User: The target is helix-turn-helix conjugative transposon-like domain-containing protein.

Target sequence: MTTRTGKTTDDERGLLPYPVIIAATKGEPQAMNIVCQHYAGYIAHLSMRKLRDERGNTYYGIDEDIRDRLRSKLMQAVLIFKI

Starting antibody Fv, numbered sequentially along each chain: VH: EVQLVESGGGLVQPGGSLRLSCAASGFTLRMGYTNWVRQAPGKGLEWVGEILSLLFFSTTHYAESVKGRFTISRDDSKNSLYLQMNSLKTEDTAVYYCARDITLIPPSSGVLEFEAPWGQGTTVTVSS VL: DIVMTQTPLSLSVTPGQPASISCKSSQSLQTSSGVNFLNWVLQKPGQSPQRLIYEASDRASGVPDRFSGSGSGTDFTLKISRVEAEDVGVYYCMQDYDPLTFGQGTKLEIK

Co-folded model of the target and the binder:
Amino acid sequence: MTTRTGKTTDDERGLLPYPVIIAATKGEPQAMNIVCQHYAGYIAHLSMRKLRDERGNTYYGIDEDIRDRLRSKLMQAVLIFKI
Amino acid sequence: EVQLVESGGGLVQPGGSLRLSCAASGFTLRMGYTNWVRQAPGKGLEWVGEILSLLFFSTTHYAESVKGRFTISRDDSKNSLYLQMNSLKTEDTAVYYCARDITLIPPSSGVLEFEAPWGQGTTVTVSS
Amino acid sequence: DIVMTQTPLSLSVTPGQPASISCKSSQSLQTSSGVNFLNWVLQKPGQSPQRLIYEASDRASGVPDRFSGSGSGTDFTLKISRVEAEDVGVYYCMQDYDPLTFGQGTKLEIK
Repeated sequence: MTTRTGKTTDDERGLLPYPVIIAATKGEPQAMNIVCQHYAGYIAHLSMRKLRDERGNTYYGIDEDIRDRLRSKLMQAVLIFKI
Repeated sequence: EVQLVESGGGLVQPGGSLRLSCAASGFTLRMGYTNWVRQAPGKGLEWVGEILSLLFFSTTHYAESVKGRFTISRDDSKNSLYLQMNSLKTEDTAVYYCARDITLIPPSSGVLEFEAPWGQGTTVTVSS
Repeated sequence: DIVMTQTPLSLSVTPGQPASISCKSSQSLQTSSGVNFLNWVLQKPGQSPQRLIYEASDRASGVPDRFSGSGSGTDFTLKISRVEAEDVGVYYCMQDYDPLTFGQGTKLEIK
């Protein structure tokens, strides 16, 4: 259902249930996975780079090392986050 | 225009405290990473610490030389970054810059978001 | 921390001549897809630092094409094809793989 502005957008990414956030900060694996899945699309977007294929052609794609680093940074941030 | 302006520097005795400010205009601090970098007189650039974007819960990290003494914070309503410096040492004497990190921000059609200038710096002198 | 080593630390160049600065990192700055977390920064006398090159070889906006960056992994080079008077200052390589670290700087002077 749409709100008064008619949007379900990136603004709703911060609507993770408080109990999920608390459990994730304590290292609960399923809660951490929920947090990571919530931000997965945004992390993928931030991991987009101009890359080159084997023939030297330029394309835009996900750098998997950057994505893995950003996911790890998110997990580390959650584990040290103080409520 | 994209701008960072540092302020709050001054003369302080060892053991004292000082709070630096960095006001941003033309872009939103909370959506990216921002760093404090310092330069002692006649020396090179040294990273002091960072504050990450809201995605990473505004997590902060610090150089070992300042950990436990310095605290970075961001006031999103004022689009401003702060460096609280406690237990200052003579070794902390430097020009302090705030600088935007561009490497973990994807390419965009809005090119200048990656090119935010460094601020002009604010001078901290710690001496007896 | 990733240690960045620049050579030379000082460079005196006749106007119109080329200049070359080397930067080595203590560990690879390159991802499996070929992205390099290496920047070149210039600090002109009395000014704040400014970025010249990012991702090893991409020029920042407004940077003349006489500046070029190359290299990958642990070995990087900044070249100035024809040095001009406005190019004087201290050049730093900077990695932003994590956390930010800088080379010692290379002071470029005109002779």

Expert: All structures and binding effects here are computed, not measured.

User: In the first round, is complex formation favoured or disfavoured by heavy-chain F57Y + L104S + light-chain T31F?

Expert: Disfavoured, the predictions say, so the start remains the current lead. Heavy-chain Ser104 loses leucine's packing against target Leu70, and light-chain Phe31 cannot keep threonine's hydrogen bond to target Asp63. Heavy-chain Tyr57 adds target Tyr39 and Leu74, but the antibody shifts and heavy-chain Phe56 leaves target Leu70, Lys73 and Leu74. Any of these losses could matter.

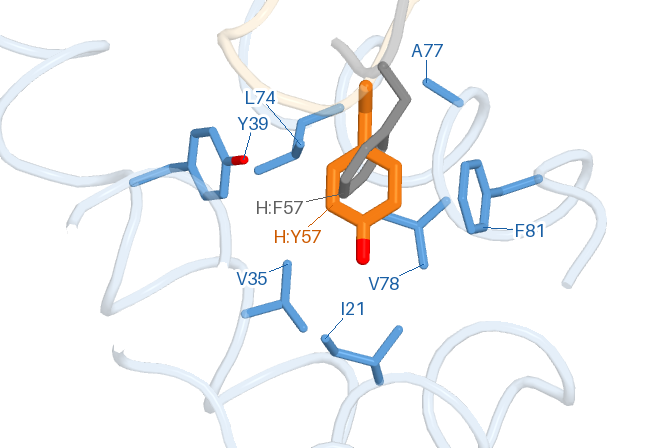
Heavy-chain F57Y, old side chain gray and new orange, with target residues including Tyr39, Leu74 and Phe81 in blue. Only one of the repeated predictions is pictured each time, with dashes for its possible hydrogen bonds; the text counts only contacts that most of the models share.

User: Tighter or looser predicted binding after heavy-chain F57L + L104R?

Expert: Tighter, as modelled, and this becomes the current lead. Heavy-chain Leu57 keeps phenylalanine's hydrophobic contacts with target Ala77, Val78 and Phe81. Heavy-chain Arg104 gives up target Leu70 and only grazes Arg49. These contacts don't explain the gain.

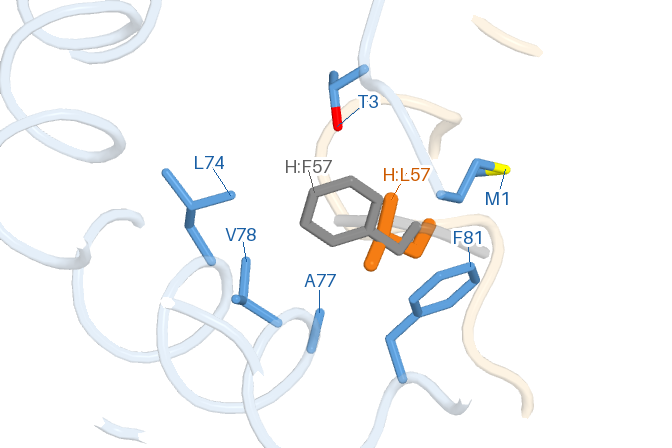
Heavy-chain F57L beside target Ala77, Val78 and Phe81.

User: Would heavy-chain M31L + F56I be expected to bind better or worse than the current lead?

Expert: Better, by prediction, so both carry forward. Heavy-chain Leu31 rests against target Tyr42, which methionine only brushed. Heavy-chain Ile56 trades target Leu70, Lys73 and Leu74 for Phe81. The antibody resettles, bringing heavy-chain Leu52, Leu54 and Leu57 onto target Lys73, Leu74 and Tyr39, respectively. This broader packing may explain the pair's advantage.

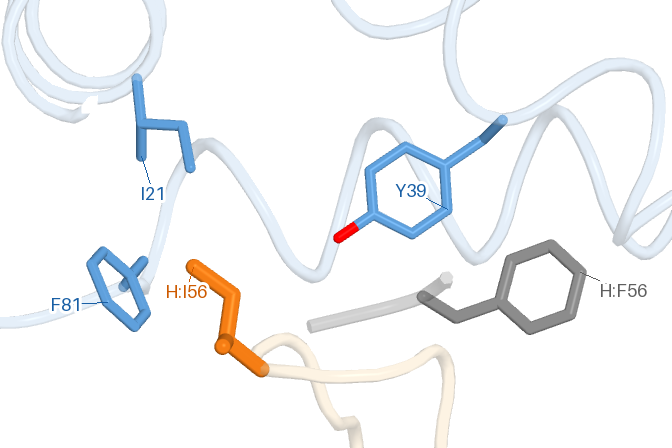
Heavy-chain F56I near target Ile21, Tyr39 and Phe81, with the old binder overlaid on the new pose.

User: Does heavy-chain L31V favour or disfavour the complex?

Expert: Neither, in the predictions, so leucine stays. Valine keeps target Tyr42 and adds Leu46, while light-chain Glu55 loses its salt bridge to target Arg49. Either aliphatic side chain seems adequate.

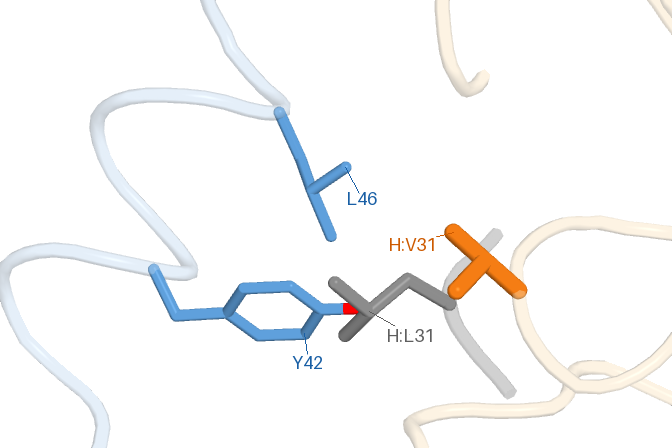
Heavy-chain L31V with target Tyr42 and Leu46.

User: Is modelled binding tighter or looser after heavy-chain E50R + L54Q + L57F?

Expert: Far looser in the prediction, with no reliable pose. In the current lead, heavy-chain Leu54 and Leu57 cover the hydrophobic patch around target Tyr39, and heavy-chain Glu50 lies near target Lys73. Polar glutamine on that patch, or arginine near lysine, could be costly, but this round cannot separate the substitutions.

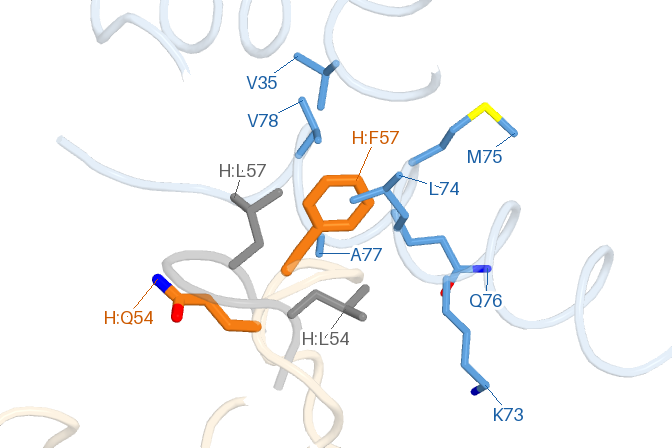
Heavy-chain L57F + L54Q overlaid on the earlier pose, near target Lys73, Leu74 and Val78.

User: Would heavy-chain I56W fare better or worse?

Expert: Far worse, as computed. Isoleucine sits against target Phe81, whereas the tryptophan variant has no dependable placement. The bulky indole may not fit this arrangement of CDR-H2.

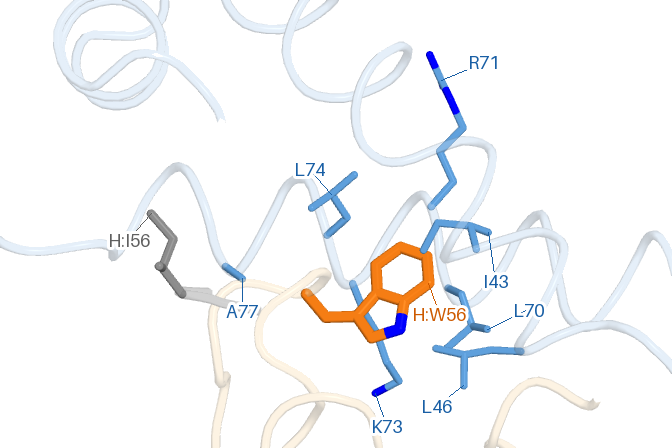
Heavy-chain I56W overlaid on the earlier pose, near target Leu70, Lys73 and Leu74.

User: Is association favoured or disfavoured by heavy-chain G32A + light-chain V35L?

Expert: It is predicted to be disfavoured. Heavy-chain Ala32, like glycine, hardly reaches target Leu46. Light-chain Leu35 keeps target Arg49 and adds Leu51 and Asp63, but the salt bridge from light-chain Glu55 to target Arg49 disappears. That also happened harmlessly with heavy-chain L31V, so the cause is unclear.

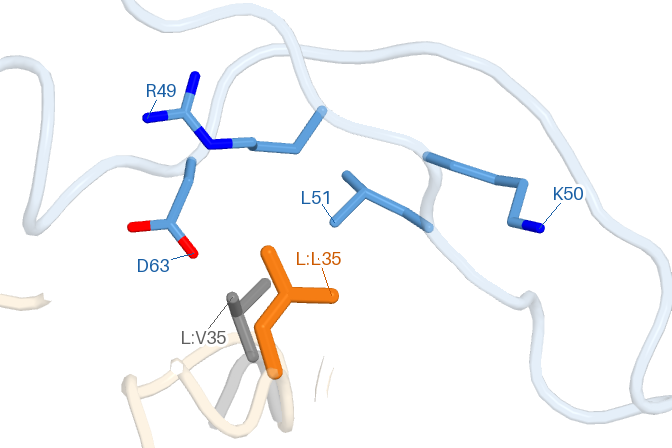
Light-chain V35L beside target Arg49, Leu51 and Asp63.

User: Tighter or looser in the model after heavy-chain L57K?

Expert: Much looser, by prediction, and no convincing pose emerges. Leucine lies among target Tyr39, Ala77, Val78 and Phe81. Lysine would probably bury an unpaired charge in that largely nonpolar patch.

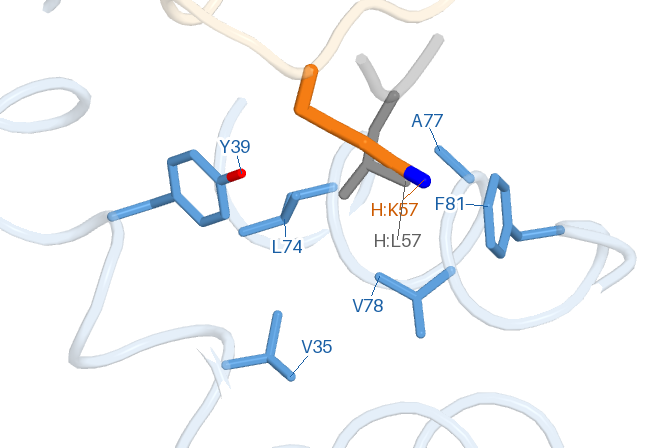
Heavy-chain L57K with target Tyr39, Ala77, Val78 and Phe81.

User: Is heavy-chain R104L predicted to bind better or worse?

Expert: Better, as modelled, and it becomes the current lead. Arginine only skims target His45 and Arg49, while leucine makes a backbone hydrogen bond to His45. Heavy-chain Phe114 also gains target Tyr60, and light-chain Glu55 switches from target Arg49 to the Lys50 backbone. Removing a positive charge beside this basic stretch plausibly helps.

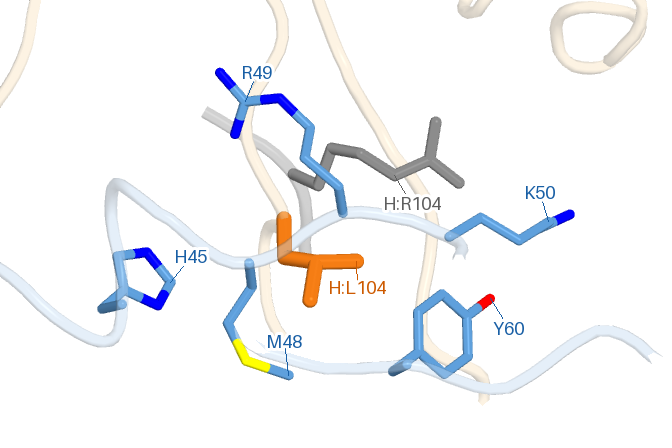
Heavy-chain R104L near target His45, Arg49 and Tyr60.

User: Is complex formation favoured or disfavoured by heavy-chain L57F + L104F + light-chain L100Y?

Expert: Favoured in the predictions, and all three carry forward. Heavy-chain Phe57 keeps leucine's contacts and adds target Val35 and Leu74. Heavy-chain Phe104 exchanges the hydrogen bond to target His45 for packing against Met48, Arg49 and Tyr60. Light-chain position 100 makes no lasting contact either way. The heavy-chain rings probably fill their sites more fully, though no substitution is isolated.

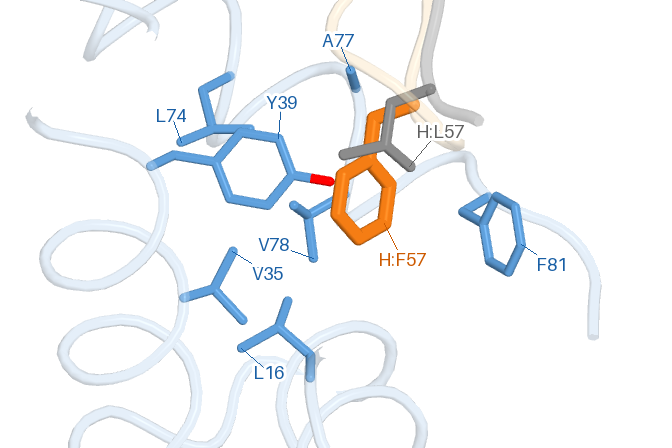
Heavy-chain L57F among target Val35, Tyr39, Leu74 and Phe81.

User: Tighter or looser expected binding after heavy-chain Y33L + L55W?

Expert: Far looser, as computed. Heavy-chain Leu33 loses tyrosine's contact with target Leu70. Heavy-chain Trp55 still meets target Tyr39 and Tyr42, but the pose moves, pulling heavy-chain Leu52 off target Leu70 and heavy-chain Leu54 off target Tyr39. The missing ring or the added bulk could be responsible.

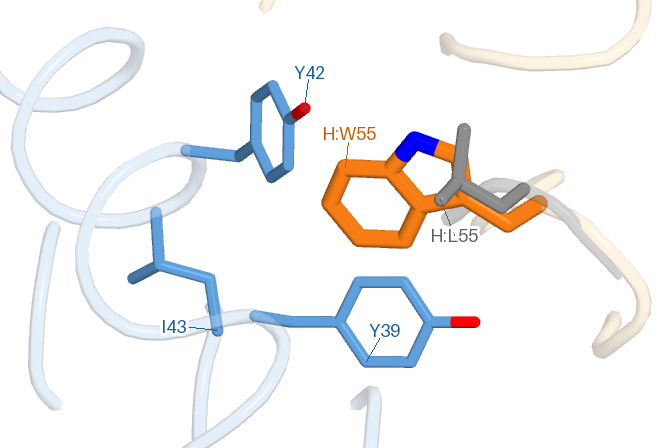
Heavy-chain L55W beside target Tyr39, Tyr42 and Ile43.

User: Would light-chain S57Y do better or worse than the current lead?

Expert: Neither; predicted binding is about the same, so serine stays. Tyrosine leans on target Arg52, which serine scarcely reaches, but that contact apparently adds little.

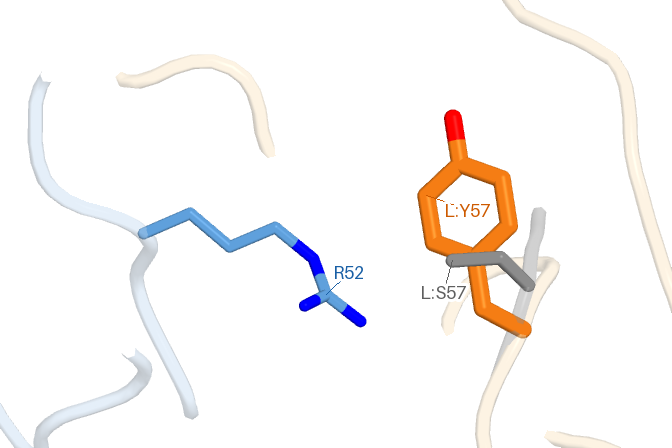
Light-chain S57Y with target Arg52.

User: Does heavy-chain G32R + light-chain F37R + D98N favour or disfavour the complex?

Expert: It disfavours it, by prediction. Light-chain Phe37 lies against target Arg49 and Ile66. Arginine there keeps Ile66 but brings positive charge near target Arg49 and Arg69, suggesting repulsion. Heavy-chain Arg32 and light-chain Asn98 remain marginal contacts of target Leu46 and Arg69, respectively, though either might contribute.

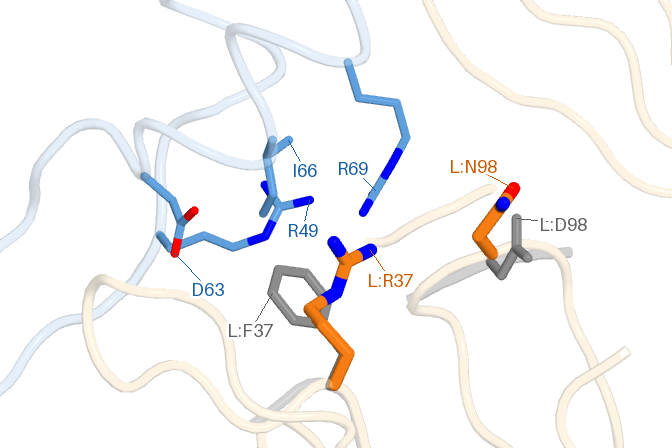
Light-chain F37R + D98N near target Arg49, Ile66 and Arg69.

User: Is computed binding tighter or looser after heavy-chain I56P + light-chain Y97F?

Expert: Looser, as modelled. Heavy-chain Pro56 retains target Phe81, and light-chain Phe97 keeps its backbone hydrogen bond to target Arg69 while adding packing. However, heavy-chain Leu55 loses its packing against target Tyr39 and Tyr42, gaining only a backbone hydrogen bond to Tyr39. Proline may be distorting the loop.

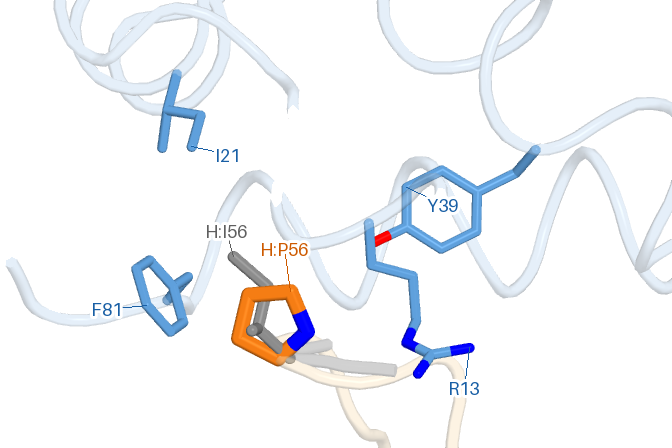
Heavy-chain I56P with target Ile21, Tyr39 and Phe81.

User: Better or worse with heavy-chain L31I + light-chain F37L?

Expert: About the same in the predictions, so neither is kept. Heavy-chain Ile31 holds target Tyr42 and adds Leu46, while light-chain Leu37 keeps target Ile66 but loses Arg49. Both sites stay hydrophobic, which may be enough.

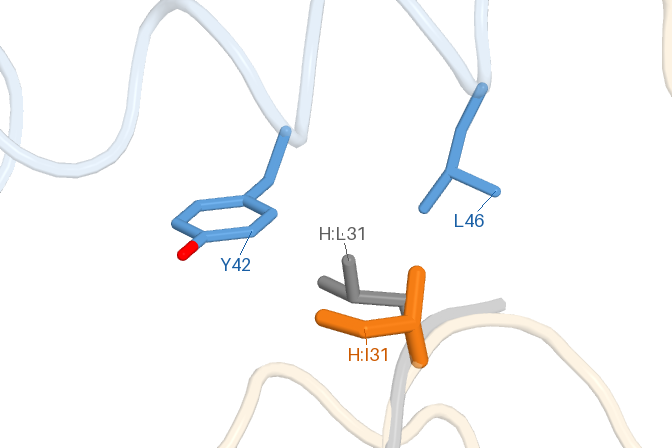
Heavy-chain L31I beside target Tyr42 and Leu46.

User: Is association favoured or disfavoured by heavy-chain F104I + light-chain D98L?

Expert: Neither, as computed, and the current lead stands. Heavy-chain Ile104 meets target Met48, Arg49 and Tyr60 just as phenylalanine does, so a ring seems optional. Light-chain position 98 only brushes target Arg69 in both versions.

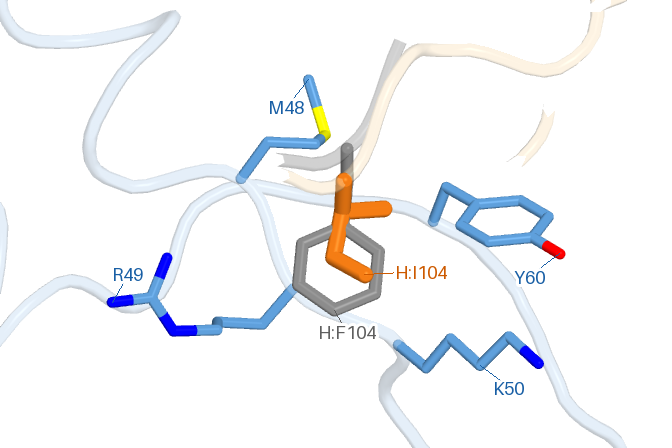
Heavy-chain F104I against target Met48, Arg49 and Tyr60.

User: Tighter or looser predicted binding after light-chain E55D?

Expert: Neither, really, in the model, so glutamate stays. The shorter aspartate swaps a hydrogen bond to the target's Lys50 backbone for a salt bridge with Arg49. Heavy-chain Phe104 moves from target Arg49 and Tyr60 to His45. Gains and losses appear to cancel.

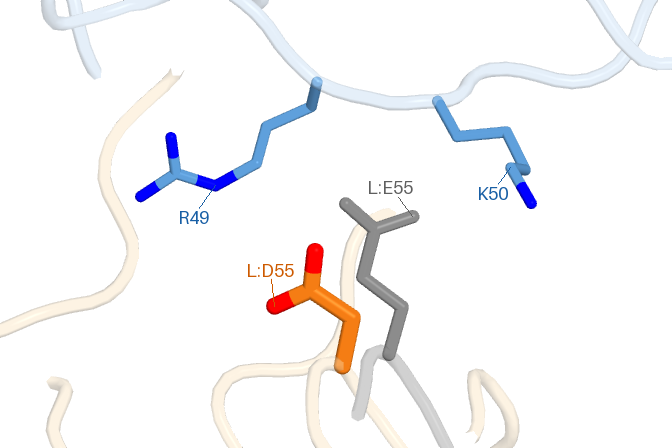
Light-chain E55D near target Arg49 and Lys50.

User: Which design comes out best, and what does this target want?

Expert: The best carries heavy-chain M31L + F56I + L104F + light-chain L100Y, with heavy-chain position 57 back at phenylalanine. It is predicted to bind far better than the start, with a confidently modelled interface.

Its sequence: VH: EVQLVESGGGLVQPGGSLRLSCAASGFTLRLGYTNWVRQAPGKGLEWVGEILSLLIFSTTHYAESVKGRFTISRDDSKNSLYLQMNSLKTEDTAVYYCARDITFIPPSSGVLEFEAPWGQGTTVTVSS VL: DIVMTQTPLSLSVTPGQPASISCKSSQSLQTSSGVNFLNWVLQKPGQSPQRLIYEASDRASGVPDRFSGSGSGTDFTLKISRVEAEDVGVYYCMQDYDPYTFGQGTKLEIK

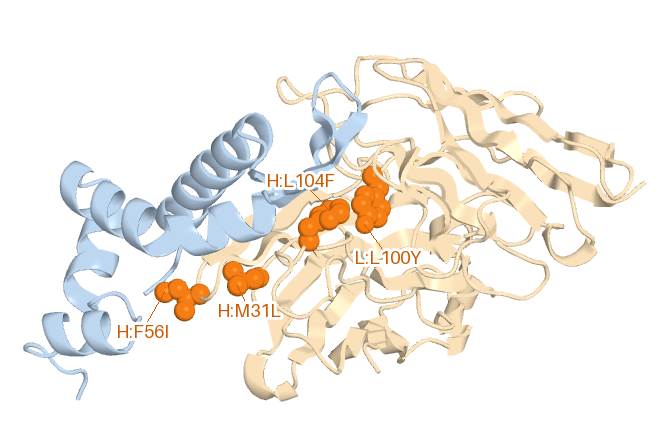
The final complex, target pale blue and binder pale orange, with side chains that differ from the start as orange spheres.

The predictions favour a hydrophobic CDR-H2 across target Tyr39, Leu74 and Phe81: leucines at heavy-chain 52, 54 and 55, isoleucine at 56, and phenylalanine or leucine at 57. They also favour an aliphatic heavy-chain 31 against target Tyr42 and a hydrophobic heavy-chain 104 near target Met48, Arg49 and Tyr60. Light-chain 37 suits a nonpolar residue, while light-chain Thr31 and Ser32 supply hydrogen bonds to target Asp63 and Asp65.

The clearest things to avoid are heavy-chain Lys57 and Trp56, and heavy-chain Arg104 trails leucine when compared alone. Light-chain Arg37 and heavy-chain Gln54, Trp55 and Pro56 are suspect too, though each appears only alongside other substitutions.